# Editing an antibody against dynein light chain roadblock-type 2

The target was dynein light chain roadblock-type 2: MEGIPIRTTFDNSTTVQYAGLLQQLTMKARSTVRDIDPRNDLTFLRIRSKKHEIMVAPENEYLLIVIQKPCE

The starting antibody Fv, with heavy (HC) and light (LC) chains each numbered sequentially: VH: EVHLLESGGNLVQPGGSLRLSCAASGFTGRIYLMSWVRQAPGKGLEWVSGVIIVLGVIDYADAVKGRFTITRDNSKNTLYLQMNSLRAEDTAIYYCAKMRLFPRPDDSDSWGQGTLVTVSS VL: DIQMTQSPSSLSASVGDRVTITCQASQDISKQLAWYQQKPGKAPELRIYDASSLYTGVPSRFSGSGSGTDFTFTISSLQPEDIATYYCQQTRTLPWTFGPGTKVDIK

Predicted structure:
Amino acid sequence: MEGIPIRTTFDNSTTVQYAGLLQQLTMKARSTVRDIDPRNDLTFLRIRSKKHEIMVAPENEYLLIVIQKPCE
Amino acid sequence: EVHLLESGGNLVQPGGSLRLSCAASGFTGRIYLMSWVRQAPGKGLEWVSGVIIVLGVIDYADAVKGRFTITRDNSKNTLYLQMNSLRAEDTAIYYCAKMRLFPRPDDSDSWGQGTLVTVSS
Amino acid sequence: DIQMTQSPSSLSASVGDRVTITCQASQDISKQLAWYQQKPGKAPELRIYDASSLYTGVPSRFSGSGSGTDFTFTISSLQPEDIATYYCQQTRTLPWTFGPGTKVDIK
Repeated sequence: MEGIPIRTTFDNSTTVQYAGLLQQLTMKARSTVRDIDPRNDLTFLRIRSKKHEIMVAPENEYLLIVIQKPCE
Repeated sequence: EVHLLESGGNLVQPGGSLRLSCAASGFTGRIYLMSWVRQAPGKGLEWVSGVIIVLGVIDYADAVKGRFTITRDNSKNTLYLQMNSLRAEDTAIYYCAKMRLFPRPDDSDSWGQGTLVTVSS
Repeated sequence: DIQMTQSPSSLSASVGDRVTITCQASQDISKQLAWYQQKPGKAPELRIYDASSLYTGVPSRFSGSGSGTDFTFTISSLQPEDIATYYCQQTRTLPWTFGPGTKVDIK
């Protein structure tokens, strides 16, 4: 799965590091959604922290990644 | 086959408002960017605003922040650009564009023919 | 925001010539760069996405290369129908900024 960053407040090296972690987290979230209901699937994951809101959307071999300030 | 048609371009006075529409049809795929791109007479392309479908993430160029608002009517598959506090430098052809987010060879990109906005006394 | 520059601002070349346009980003954009062709009075048309991939239906005389901050667009053998202004666009981070354009003419 390839991470595609399209909005980030991090520098490039930090974005790459987080892309790998987000891929692993998204795979687990997708498995959880399917385990609860096998006819369902994850559409996107939104993670809000004190400093950032991270949105990830899996599509086939790609993962869309958005990192932004939480108030939007 | 994606088809985009802009409308709403007009002559307006400085300080005025205008709403542009972009009717869209023929979309495939779940995740893409819808954008407004403008081009002033004799000038280059300027990305103005966009929304990431399905996430709803919106962004604006600095020059239009606080004055322009992008919205989408999902039931009509229509994108809007509300332009307030218009200035002479906002004079341009405004294009609506569907842009790929992923480098997939089977994806399609599309632009409308544009709609002219003229801001003049 | 990521600033994009292009060189040259304009060029004239003969039919059959190899034409090269360069584009630079103010920061690392990986391969997230597109090239557009715009003919007078028309909307821009995508030619290259992801730095080097040809959009469907684009002639093989068009090519792109580069990664990071430096990118090149090449027309291997210029044809009369290639008269246009060419723009690069970074697709790494919103706002997806364009380069200032390169006007290509036949001399």

All structures and binding changes here were predicted by computation, not observed in experiments.

## Variant 1

The edits were HC R30K, L55I and V57G. R30 had hydrogen-bonded to the backbone of target T43 and P58 and formed a salt bridge with E59. L55 had rested on target F44 and M55, and V57 on M55 and V66.

The combination was predicted to reduce affinity. The binder shifted, and although I55 added target V66, K30 found no lasting partner and G57 only grazed Q68. Lost polar anchoring and lost packing may both have contributed.

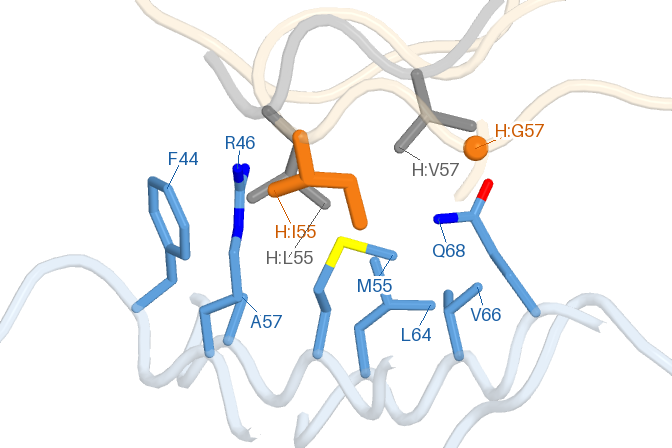
HC L55I and V57G near target F44, M55 and V66, with old side chains gray, new ones orange and target residues blue. The close-ups each come from a single predicted structure, whose polar contacts are dashed; the text goes by what most predictions agree on, which may be fewer bonds.

## Variant 2

HC I52M replaced an isoleucine that lay against target I6.

Relative to the parent sequence, it seemed to disfavor complex formation in the model. M52 touched target V66 instead, and LC Q32 lost its hydrogen bond to the backbone of target P5. A compact, branched side chain may fit beside I6 better than flexible methionine.

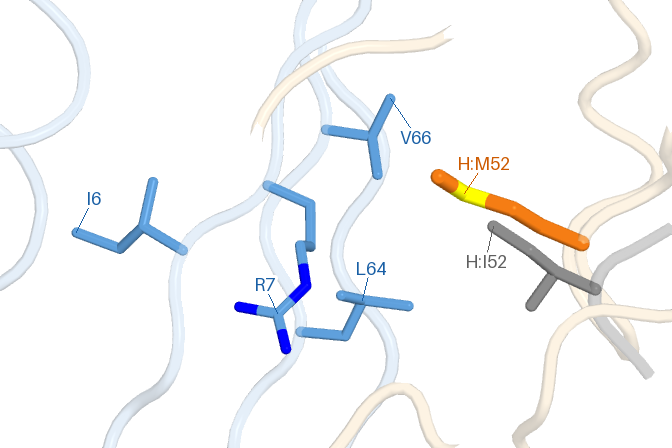
HC I52M with target I6, R7, L64 and V66.

## Variant 3

This variant combined HC I31T, L55P and P105K. I31 had contacted target A57 and E59, L55 had covered F44 and M55, and P105 had no stable partner.

With these edits, the binder was predicted to fall far short of the parent sequence. No reliable binding arrangement emerged. Moving prolines could have reshaped the loops, but no single edit could be blamed.

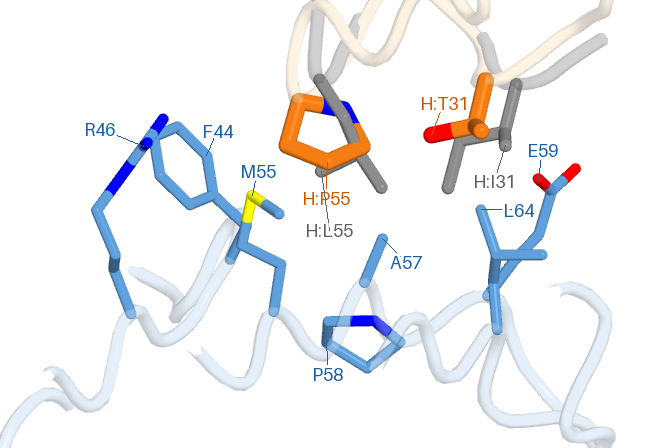
HC L55P and I31T near target F44, M55, A57 and E59.

## Variant 4

HC R30Y exchanged the arginine that engaged target T43, P58 and E59 for an aromatic residue.

The edit was expected to make the antibody bind worse, and its placement became uncertain. Tyrosine lacks both the charge and the multiple hydrogen-bond donors of arginine, a likely handicap beside backbone carbonyls and a glutamate.

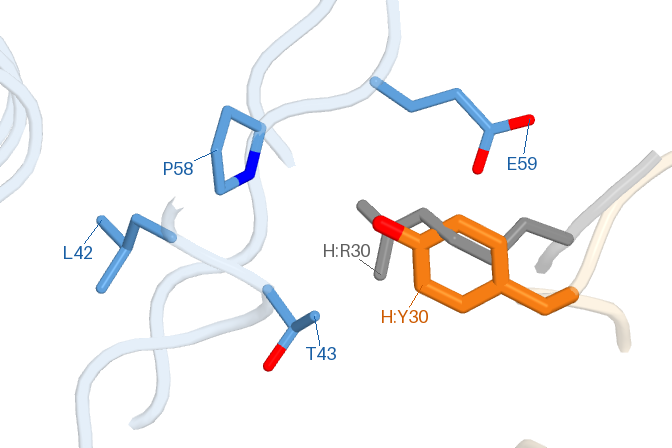
HC R30Y with target L42, T43, P58 and E59.

## Variant 5

HC L101I was paired with LC R92F and L94V. L101 had touched target I6 and L64, R92 had met P5 and hydrogen-bonded to N12, and L94 had bonded backbone to backbone with I6.

The set was classed as roughly affinity-neutral in prediction, and was not kept. In a shifted arrangement, I101 met target R7 and L64, F92 made only glancing contacts, and V94 paired with T9. HC D59 lost its salt bridge to target R7, but new contacts elsewhere may have compensated.

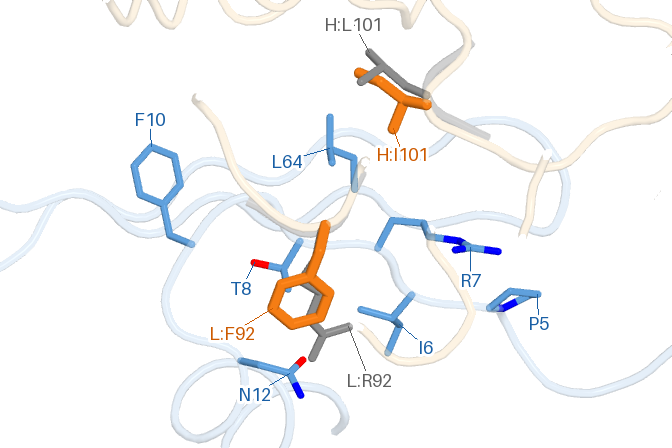
LC R92F and HC L101I near target P5, I6, N12 and L64.

## Variant 6

HC R30M put an uncharged chain in place of the arginine bonded to target T43, P58 and E59.

Compared with the parent sequence, it appeared to hinder computed complex formation. M30 only brushed T43 and E59. Methionine offers reach without hydrogen-bond donors, suggesting that the polar tip of arginine was what mattered.

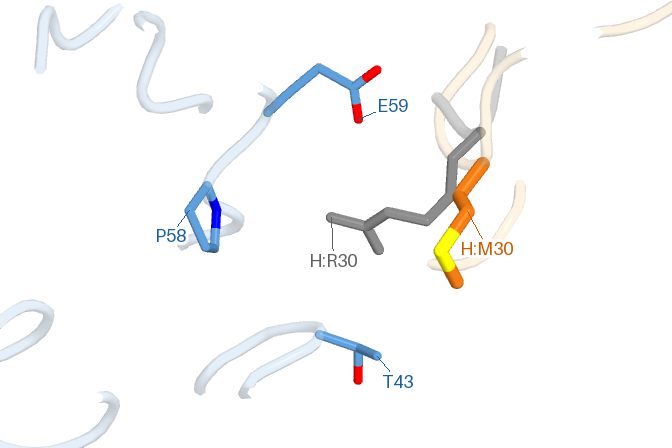
HC R30M with target T43, P58 and E59.

## Variant 7

LC T93P and L94I altered neighbors in the third light-chain loop. T93 had skimmed target I6, R7 and T8, while L94 had made a backbone hydrogen bond with I6.

So edited, the binder outperformed the parent sequence in prediction and replaced it. I94 kept the backbone bond and added packing against I6, while P93 made little contact. That packing, or a stiffer loop, may have outweighed the hydrogen bonds lost by LC Q32 and R92.

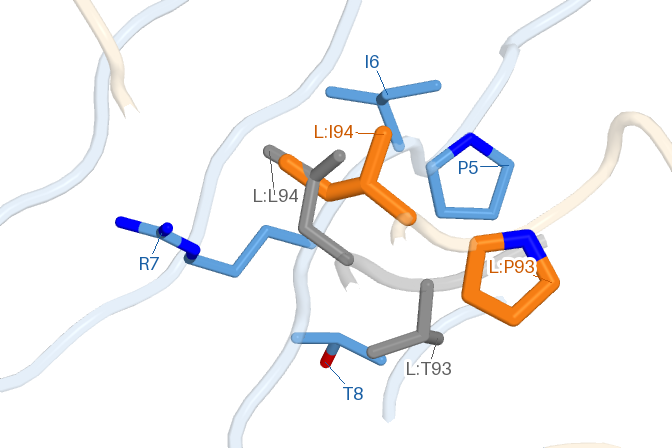
LC L94I and T93P with target P5, I6, R7 and T8.

## Variant 8

Next came HC I31V, L55A and F102E. I31 had lightly touched the area around target A57, L55 had leaned on F44, and F102 had nestled among I4, E59, Y62 and L64.

These edits were predicted to make the antibody bind far worse, with no dependable complex. All removed hydrophobic surface, and F102E also brought negative charge toward target E59, which plausibly added repulsion.

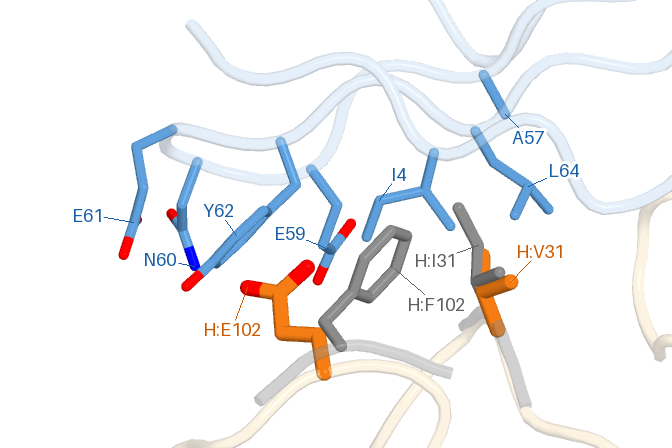
HC F102E and I31V laid onto the parent's pose, near target I4, A57, E59 and Y62.

## Variant 9

HC I52V and L101F were combined with LC P93G. I52 and L101 had both pressed on target I6, and P93 had grazed P5 and I6.

The predicted effect was strongly affinity-reducing. The binder moved: F101 met target T9 and L64 and made a backbone bond to R7, while V52 and G93 contributed little. HC R30 lost its salt bridge to target E59. Resizing both residues around I6 may have spoiled the fit.

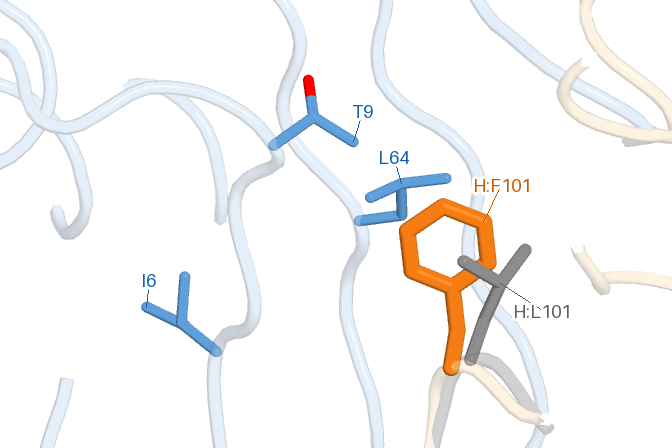
HC L101F with target I6, T9 and L64.

## Variant 10

The edits were HC L101D and F102H with LC I94V. L101 and I94 had flanked target I6, and F102 had contacted I4, E59, Y62 and L64.

Against the parent sequence, they seemed to heavily disfavor the modelled complex, which had no trustworthy arrangement. Aspartate and histidine are costly to strip of water, and probably suited this largely nonpolar surface poorly.

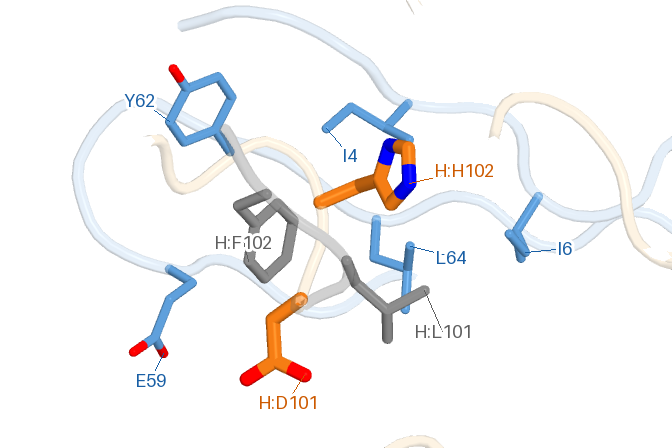
HC F102H and L101D laid onto the parent's pose, near target I4, I6, Y62 and L64.

## Variant 11

HC F102R, made alone, swapped the ring lying among target I4, E59, Y62 and L64 for a positive side chain.

With R102, the binder was predicted to underperform the parent sequence by a wide margin, and it could not be placed reliably. Despite nearby E59, this site apparently valued hydrophobic packing over a complementary charge.

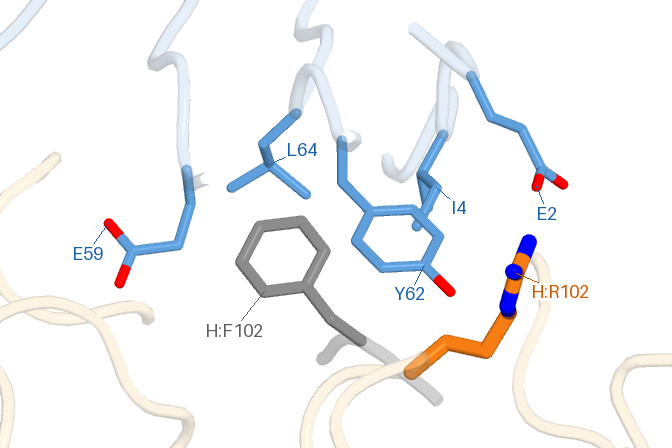
HC F102R laid onto the parent's pose, with target I4, E59, Y62 and L64.

## Variant 12

HC V57S introduced a small polar residue where valine had contacted target M55 and V66.

The computed result was much weaker binding, with no convincing complex. Serine probably left these nonpolar strand residues poorly covered, consistent with the earlier variant carrying glycine here.

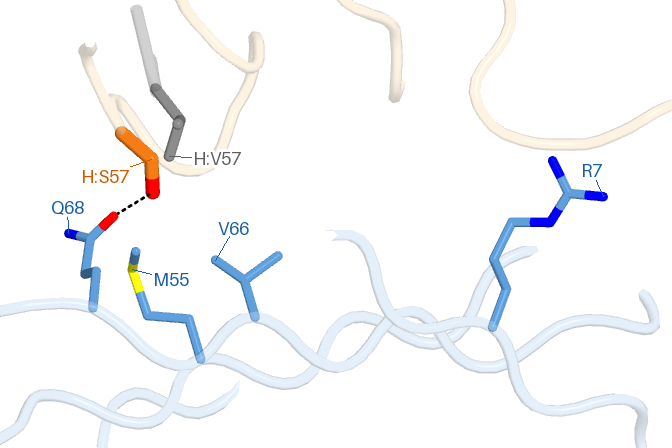
HC V57S with target R7, M55, V66 and Q68.

## Variant 13

LC Q32Y and W96I were made together. Q32 had only just reached target I4, whereas W96 had packed against I6.

The pair was classified as affinity-reducing by prediction. Neither new residue held a contact, and HC F102 lost target L64. Isoleucine may have been too short to replace tryptophan, though its effect was not isolated.

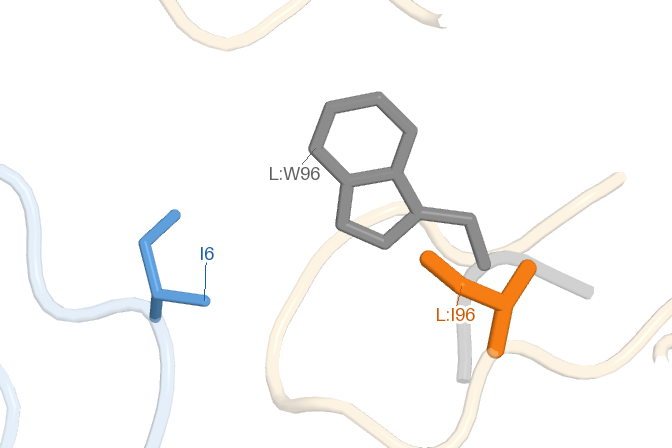
LC W96I with target I6.

## Variant 14

This variant carried HC R30Q, I58Q and F102E. R30 had engaged target T43, P58 and E59, the I58 backbone had bonded to R7, and F102 had sat among I4, E59, Y62 and L64.

Relative to the parent sequence, complex formation was predicted to be far less favorable, and the geometry was unresolved. Replacing R30 or F102 alone had already been detrimental, so little could be learned about I58Q.

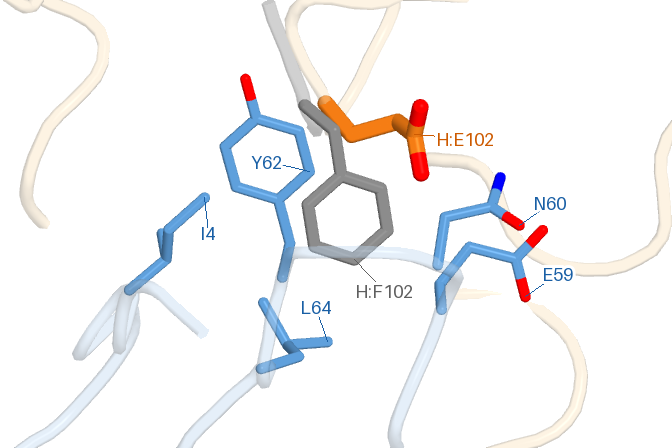
HC F102E laid onto the parent's pose, with target I4, E59, Y62 and L64.

## Variant 15

LC P93N replaced a proline that had only light contact with target P5 and I6.

With N93, the binder was expected to outperform the parent sequence, and the edit was carried forward. N93 packed against target R7 and hydrogen-bonded to the T8 backbone. LC Q32 and R92 regained their bonds to target P5 and N12, although some HC contacts lapsed. A small amide seemed well matched to this loop's exposed backbone.

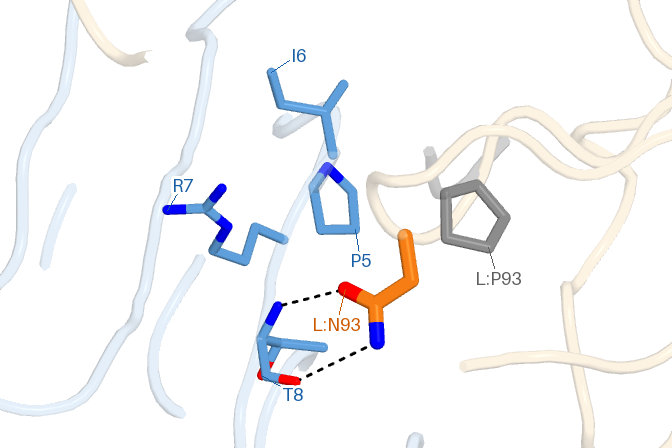
LC P93N with target P5, I6, R7 and T8.

## Variant 16

HC L55V and P103G accompanied LC N93Y. L55 had contacted target F44 and M55, P103 had met I4 and Y62, and N93 had engaged R7 and T8.

The edits were modelled as making binding far worse. V55 kept its partners, but G103 hardly reached Y62 and Y93 made no persistent contact. The binder shifted, losing HC packing on target I6 and the salt bridge to R7. A looser HC loop and the missing amide were both plausible causes.

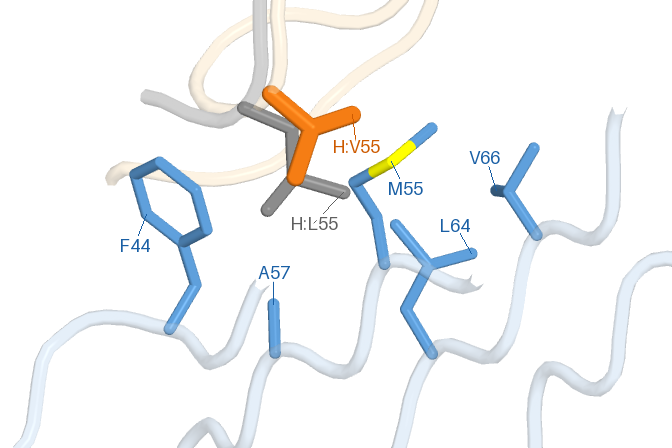
HC L55V with target F44, M55, A57, L64 and V66.

## Variant 17

HC P103V and R104Y were joined by LC W96E. P103 had touched target I4 and Y62, R104 had lain on Y62 while forming a salt bridge and hydrogen bond with E59, and W96 had covered I6.

The predicted verdict was a large loss of affinity, without a credible bound structure. Removing a charge partner for E59 and placing glutamate beside nonpolar I6 could each have hurt.

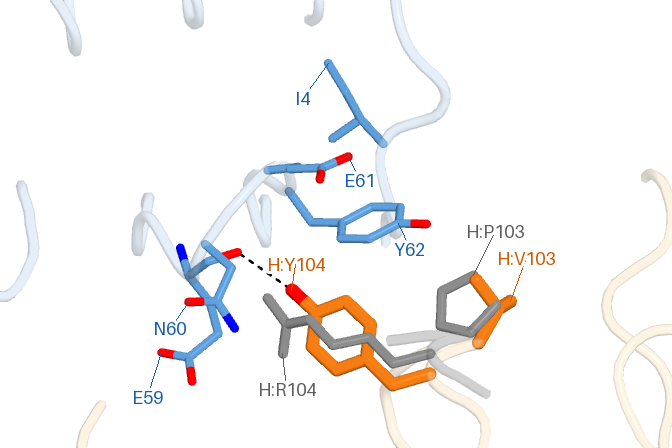
HC R104Y and P103V near target I4, E59 and Y62.

## Variant 18

The edits were HC L55F, V57I and D59E. L55 had rested on target F44 and M55, V57 on M55, and D59 had packed and formed a salt bridge with R7.

Relative to the parent sequence, they seemed to favor complex formation in the model, and they were kept. F55 spread across target F44, M55, V56, A57, L64 and V66, while I57 retained M55 and HC E59 preserved the salt bridge. The ring's broader coverage was a likely contributor, though it was never tested alone.

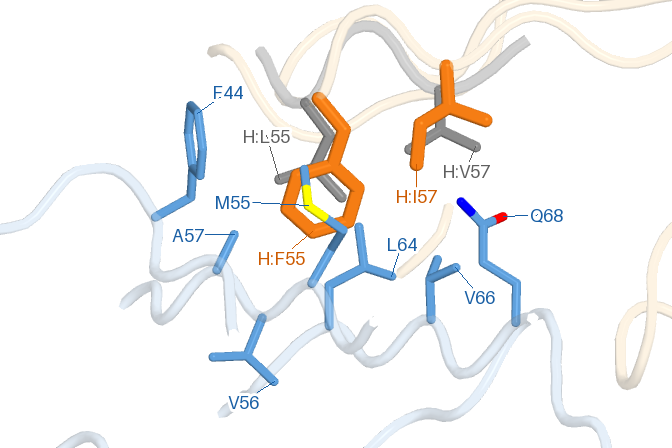
HC L55F and V57I with target F44, M55, V56, A57, L64 and V66.

## What the target wants from a binder

Variant 18 was the best design, with a confidently modelled interface and far better predicted binding than the start. It carried HC L55F, V57I and D59E plus LC T93N and L94I.

Its sequence: VH: EVHLLESGGNLVQPGGSLRLSCAASGFTGRIYLMSWVRQAPGKGLEWVSGVIIVFGIIEYADAVKGRFTITRDNSKNTLYLQMNSLRAEDTAIYYCAKMRLFPRPDDSDSWGQGTLVTVSS VL: DIQMTQSPSSLSASVGDRVTITCQASQDISKQLAWYQQKPGKAPELRIYDASSLYTGVPSRFSGSGSGTDFTFTISSLQPEDIATYYCQQTRNIPWTFGPGTKVDIK

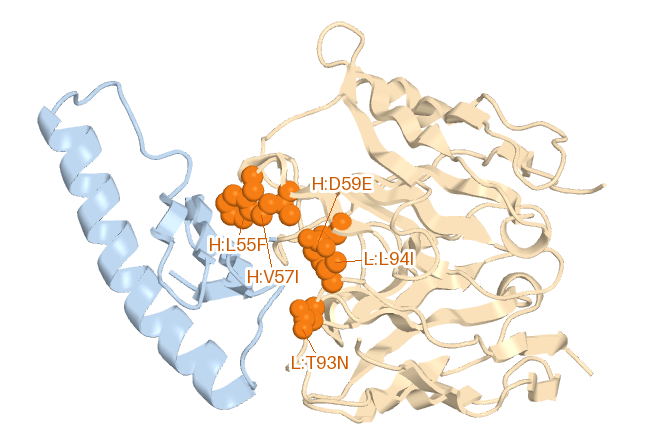
The final complex, with the target pale blue, the binder pale orange and side chains differing from the start as orange spheres.

The predictions favored hydrophobic coverage of the target's strands: an aromatic ring at HC 55 over F44, M55 and V66, a branched nonpolar residue at HC 57, and phenylalanine at HC 102 against I4, Y62 and L64. Target I6 was best enclosed by HC I52 and L101 with LC I94 and W96.

Around that core, they favored specific polar partners: arginine at HC 30 for the backbone of target T43 and P58, arginine at HC 104 for target E59, an acidic residue at HC 59 for target R7, and asparagine at LC 93 for the target T8 backbone.

They argued against replacing HC R30, putting charge at HC 102, or shrinking HC 57 to a small polar residue. With less certainty, since those edits came in groups, they also disfavored trimming HC 55 and placing acidic side chains beside target I6.